# Reading the interface of a minibinder with a winged helix-turn-helix domain

The surface covered by this 76-residue helical binder runs across the target's helices and onto its neighbouring strands, mixing exposed aromatic and aliphatic side chains with charged ones. The target is a winged helix-turn-helix domain-containing protein from Desulfobacterales. All structures and outcomes here are computed, and none has been confirmed by experiment.

Target sequence: MGQIDDDKREGKEAMKKLRNERKQFIKAAAVKMKEQKKVIKAIKEQIKDNPGTVPEIAEGTGIQTSEVLWYLASLKKFGQIVEGEKDGAYFRYELVETEQEEAA

Starting binder: SLMAFLRSPFLDFAEYAYERIEEMEKEGEDAKDLREAIRERMRKMMESGEFRLFVLFMMLNVMGEEAAERVVDAAQ

Binder helix 1 lies along target Leu69, Trp70 and Ala73 and reaches the strands. Helix 2 also meets target Trp70, while helix 3 spans target Phe25 to Phe78.

Residues belong to the binder unless marked as the target's. Each mutant is compared with the incumbent, the best design so far, and its substitutions carry forward only if it replaces that design.

## Around target Tyr90, Trp70 and Phe78

The mutant E29Y with I38T is predicted to bind about as tightly as the start. In a loop, Glu29 hydrogen-bonds to target Tyr90, which the new tyrosine only grazes. On helix 2, the smaller Thr38 keeps target Trp70 but loses target Ser66. Met42 gains contact with the tryptophan, possibly offsetting these losses.

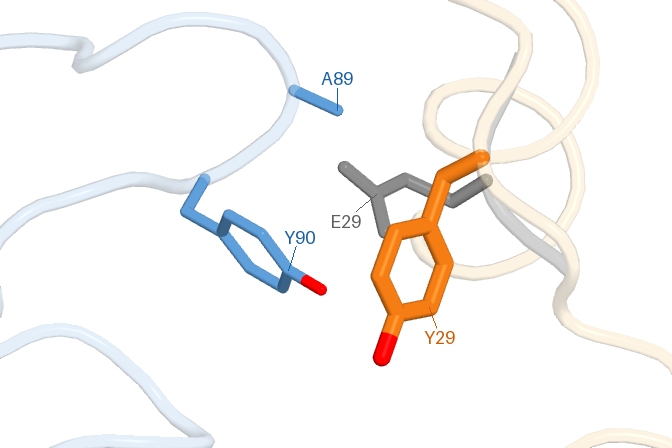
E29Y beside target Ala89 and Tyr90, with the old side chain gray, the new one orange and target residues blue. These views use one predicted model apiece and draw its polar contacts as dashes; some don't hold up in repeat predictions, and the text doesn't count them.

Combining E23I and M58D is predicted to impair binding. Met58 on helix 3 nestles among target Gln36, Ile40, Tyr71, Ser74, Leu75 and Phe78, whereas aspartate manages only a hydrogen bond to the serine and contact with the phenylalanine. A short, charged side chain probably suits this largely nonpolar pocket poorly. Ile23 also gives up a salt bridge to target Lys86, although Glu27 takes it over.

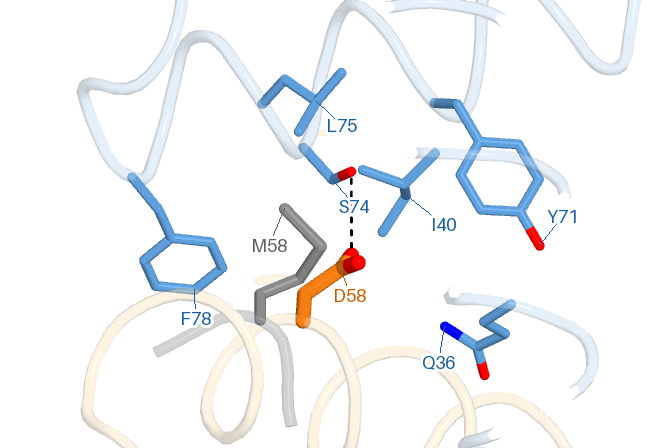
M58D among target Gln36, Ile40, Tyr71, Ser74, Leu75 and Phe78.

With R41N and R52A, the binder is predicted to bind more tightly, and this mutant becomes the incumbent. Arg41 on helix 2 rests against target Trp70, which asparagine hardly reaches. Position 52 on helix 3 has no consistent target contact before or after. The contacts do not explain the gain, and neither substitution can be credited alone.

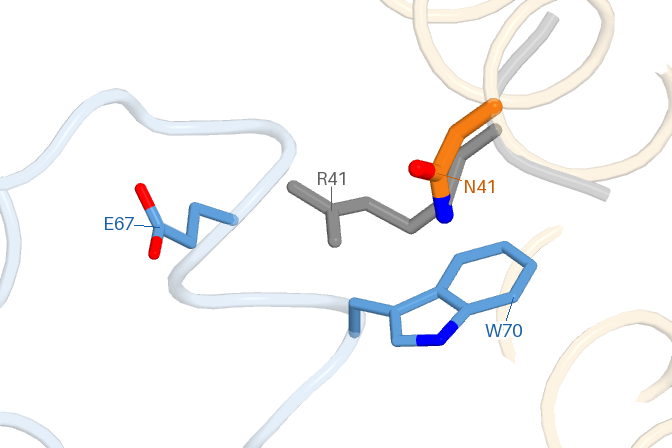
R41N near target Glu67 and Trp70.

## Target Leu69, the strands and Ser74

A17W together with V62N is expected to hurt greatly. In the incumbent, Ala17 on helix 1 sits against target Leu69, and Val62 on helix 3 touches target Phe78 and Gln80. The mutant cannot be placed reliably on the target, so its contacts are unknown. Tryptophan may be too bulky for the space, or asparagine too polar beside the phenylalanine ring.

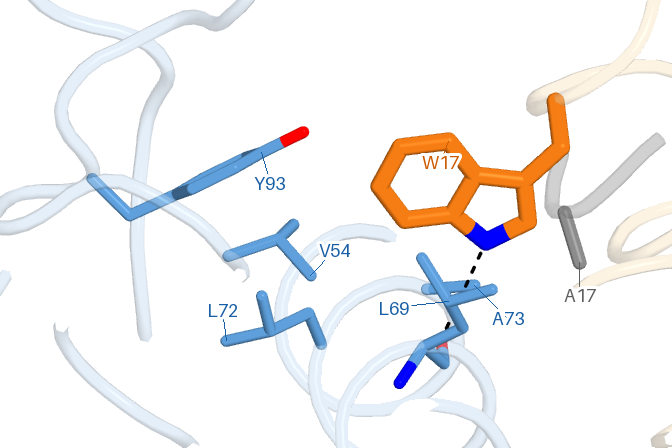
A17W with target Val54, Leu69, Leu72, Ala73 and Tyr93.

M24Q and N41K leave predicted binding essentially unchanged. Glutamine, similar in length to methionine, preserves the contacts from helix 1 to target Ala89 and Tyr90. Lys41 lies against target Trp70 more fully than asparagine and forms a salt bridge with target Glu67. Such charge pairs often add little when they compete with water.

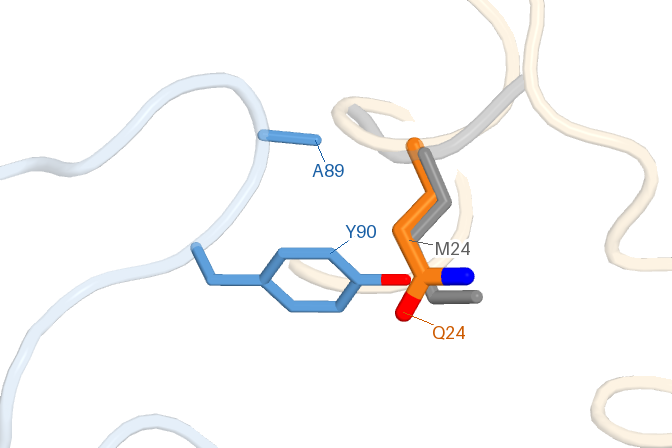
M24Q beside target Ala89 and Tyr90.

The mutant carrying M24W and F54I is predicted to bind far more weakly. Trp24 keeps methionine's partners, adds target Val54 and Leu69, and hydrogen-bonds to the backbone of target Ala89, but the salt bridge from Glu23 to target Lys86 disappears. On helix 3, Ile54 retains a backbone hydrogen bond to target Gln36 while losing phenylalanine's contacts with target Tyr71 and Ser74. The large tryptophan may disturb how helix 1 sits, though the two effects are not separated.

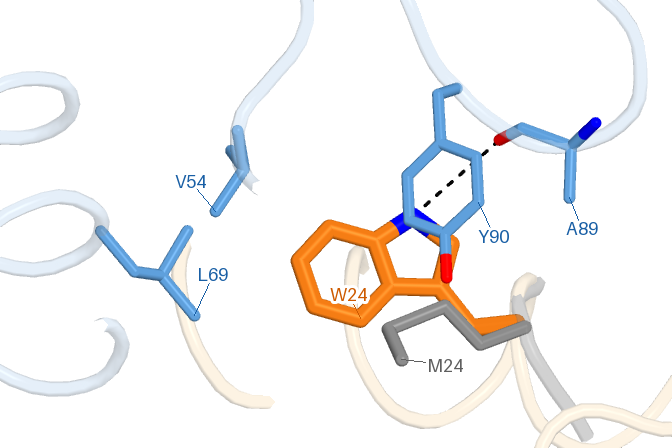
M24W among target Val54, Leu69, Ala89 and Tyr90.

Pairing A17G with F54Y is expected to make little difference. Without alanine's methyl group, position 17 scarcely meets target Leu69, though Tyr16 now reaches it. Tyr54 keeps the ring contacts with target Tyr71 and Ser74 and adds a hydrogen bond to the serine. Elsewhere, target Phe78 exchanges Phe13 for Met63 as a partner, and the gains and losses may simply balance.

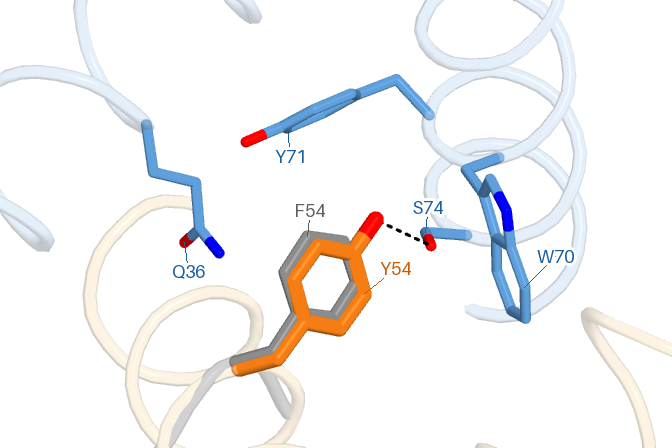
F54Y with target Gln36, Trp70, Tyr71 and Ser74.

## The helical faces at target Met33 and Trp70

F57M and L60V, both on helix 3, have no clear effect on predicted binding. Phe57 covers target Ala29 and Met33, while methionine shifts to target Lys32 and Met33. Valine at 60 reaches target Met33 just as leucine does. That patch keeps a nonpolar cover, and the loss of the backbone hydrogen bond from Phe54 to target Gln36 brings no evident net cost.

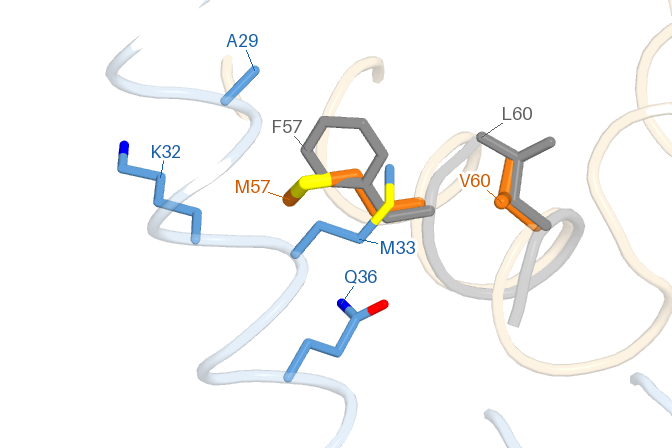
F57M and L60V near target Ala29, Lys32, Met33 and Gln36.

The pair F13I and F57G is predicted to improve binding, and joins R41N and R52A in the incumbent. On helix 1, Ile13 keeps target Ala73, Ser74 and Lys77, and trades target Phe78 for target Trp70. Gly57 only brushes the patch that the ring covered. Meanwhile Leu2 gains target Phe25, and Ile21 and Leu34 gain target Leu69. Removing two bulky rings may let the helices settle more favorably, but the share of each substitution is unknown.

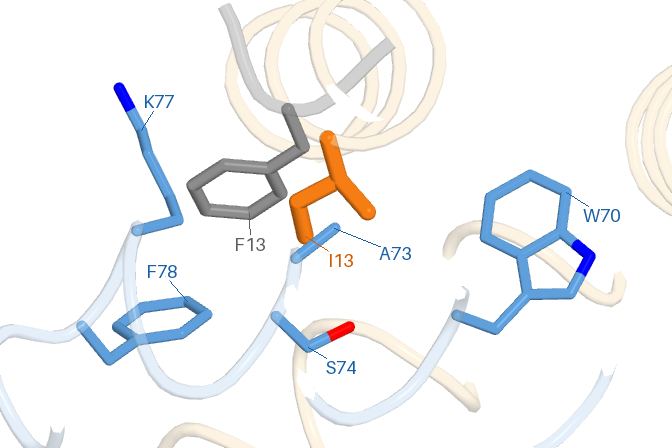
F13I among target Trp70, Ala73, Ser74, Lys77 and Phe78.

Against this incumbent, N41R with L53Q is predicted to bind about equally well. Both asparagine and arginine at 41 now contact target Trp70. Leu53 on helix 3 lies over target Phe25, Ala28 and Ala29, whereas the polar glutamine only skims the alanines and target Lys32. New contacts from Pro9 and Phe54 may compensate.

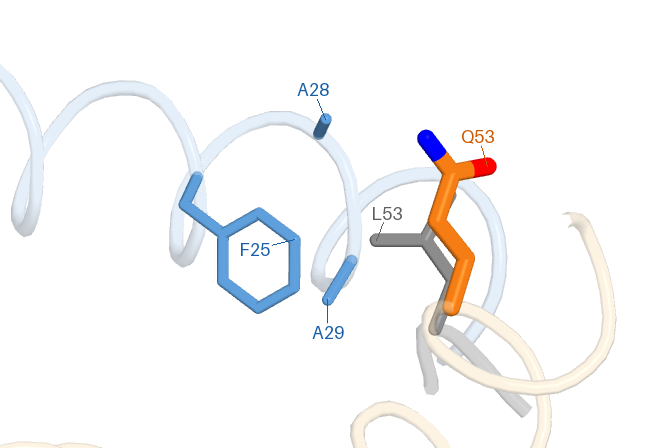
L53Q beside target Phe25, Ala28 and Ala29.

A14V combined with N41R is expected neither to help nor to hurt. Position 14 on helix 1 and position 41 both touch target Trp70 before and after, and Met45 replaces Met42 against the same ring. Larger side chains seem to offer little around a tryptophan that already has many neighbours.

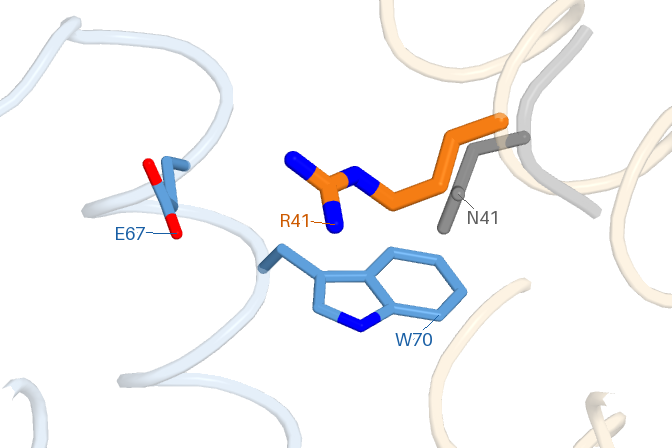
N41R near target Glu67 and Trp70.

Predicted binding holds steady with F54V and L60F. Val54 loses target Tyr71 and Ser74 but keeps its backbone hydrogen bond to target Gln36. Phe60 adds target Ile26 to leucine's contacts with target Ala29, Ala30 and Met33. Valine sheds the same contacts as isoleucine did, which casts suspicion on M24W in that earlier pair, although the background and partner substitution differ.

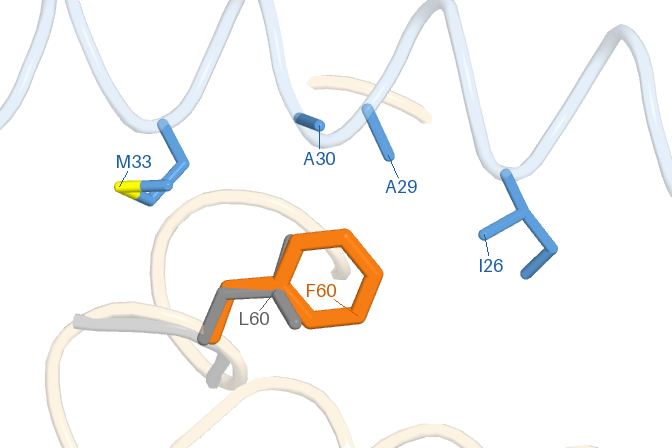
L60F with target Ile26, Ala29, Ala30 and Met33.

## The edges near target Ala89 and Phe25

Introducing E27R and A75L gives much the same predicted binding. At the end of helix 1, Arg27 keeps glutamate's contact with target Ala89 and adds target Gly88. Neither partner is charged, which may be why the charge reversal is tolerated. Position 75 on helix 4 makes no lasting contact with either side chain.

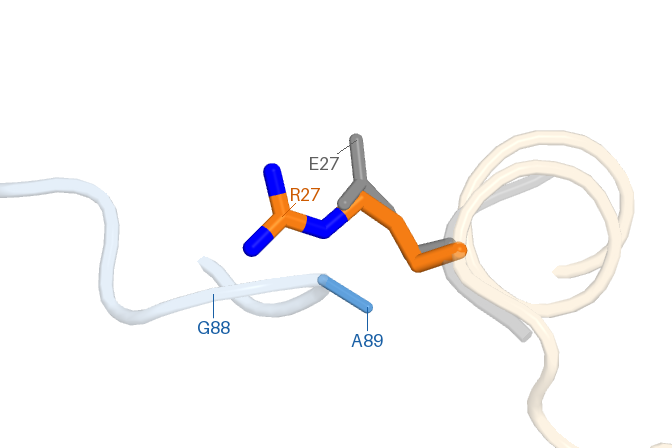
E27R beside target Gly88 and Ala89.

The mutant A17T with L53Q is predicted to bind on a par with the incumbent. Thr17 retains target Leu69 and also reaches target Trp70, so there appears to be room for a little more than alanine. Gln53 here holds target Phe25 and Ala28, losing only target Ala29.

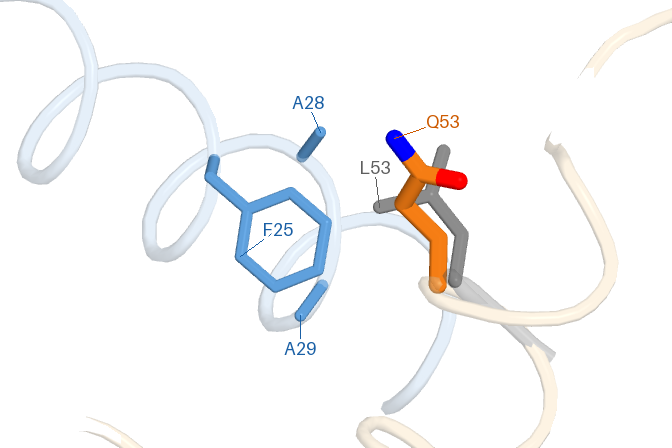
L53Q near target Phe25, Ala28 and Ala29.

E29K plus L60F is expected to be neutral. Lys29 gives up glutamate's hydrogen bond to target Tyr90 and leans on target Ala89 instead, while Phe60 again extends to target Ile26. Both replacements of Glu29 lose that bond without a clear net penalty, suggesting that it contributes little.

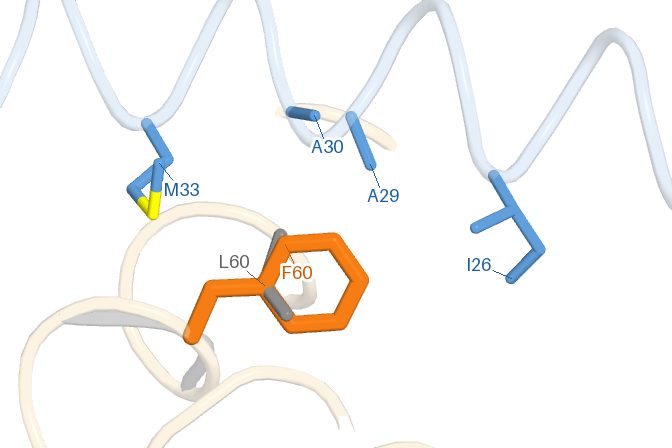
L60F among target Ile26, Ala29, Ala30 and Met33.

With A37L and L53V, predicted binding stays about level. On helix 2, leucine makes firm contact with target Ser66, which alanine hardly reaches. Val53 keeps target Phe25 and Ala28 and swaps target Ala29 for target Lys32. Target Trp70 loses Ile13 and Met42 but gains Met45 and Phe54, so its cover is mainly rearranged.

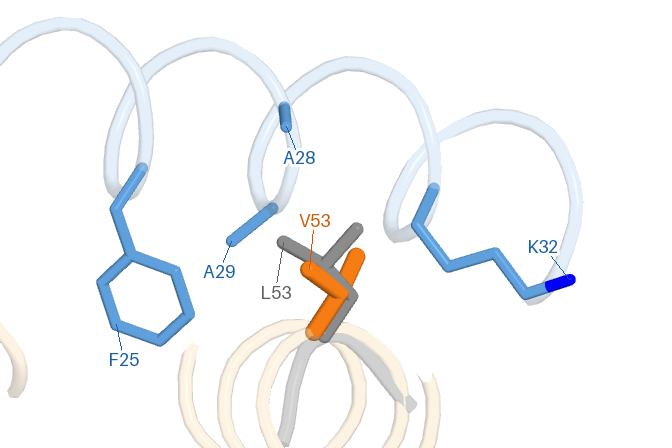
L53V with target Phe25, Ala28, Ala29 and Lys32.

## The whole interface

The best design carries F13I, R41N, R52A and F57G. It is predicted to bind far more tightly than the start, and its interface is modelled with confidence.

Final binder: SLMAFLRSPFLDIAEYAYERIEEMEKEGEDAKDLREAIRENMRKMMESGEFALFVLGMMLNVMGEEAAERVVDAAQ

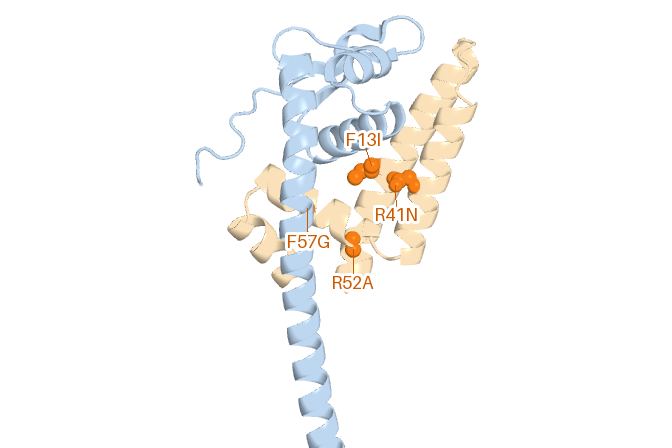
The final complex, with the target pale blue, the binder pale orange and side chains that differ from the start as orange spheres.

The predictions favor a broad nonpolar face with polar contacts at its margins. Phe10, Ile13, Ala14, Ile38 and Met42 surround target Trp70, while Ala17, Ile21 and Leu34 cover target Leu69. On helix 3, the long, flexible Met58 fills the pocket by target Tyr71 and Phe78, with Val62 alongside, and Ala52, Leu53, Leu56 and Leu60 cover the stretch from target Phe25 to Met33. Tyr16 hydrogen-bonds to target Glu83 and Tyr93, Asn61 to target Gln36, and Asp12 pairs with target Lys77, though none of these three is tested by substitution.

The favored side chains are often modest in size: isoleucine at 13 together with glycine at 57, asparagine at 41 together with alanine at 52, and a small residue at 17. Positions 27, 29, 41, 53 and 60 accept alternatives with little predicted change. The predictions argue against aspartate at 58, tryptophan at 17 or 24, and possibly asparagine at 62, with the caution that each appears only alongside a second substitution.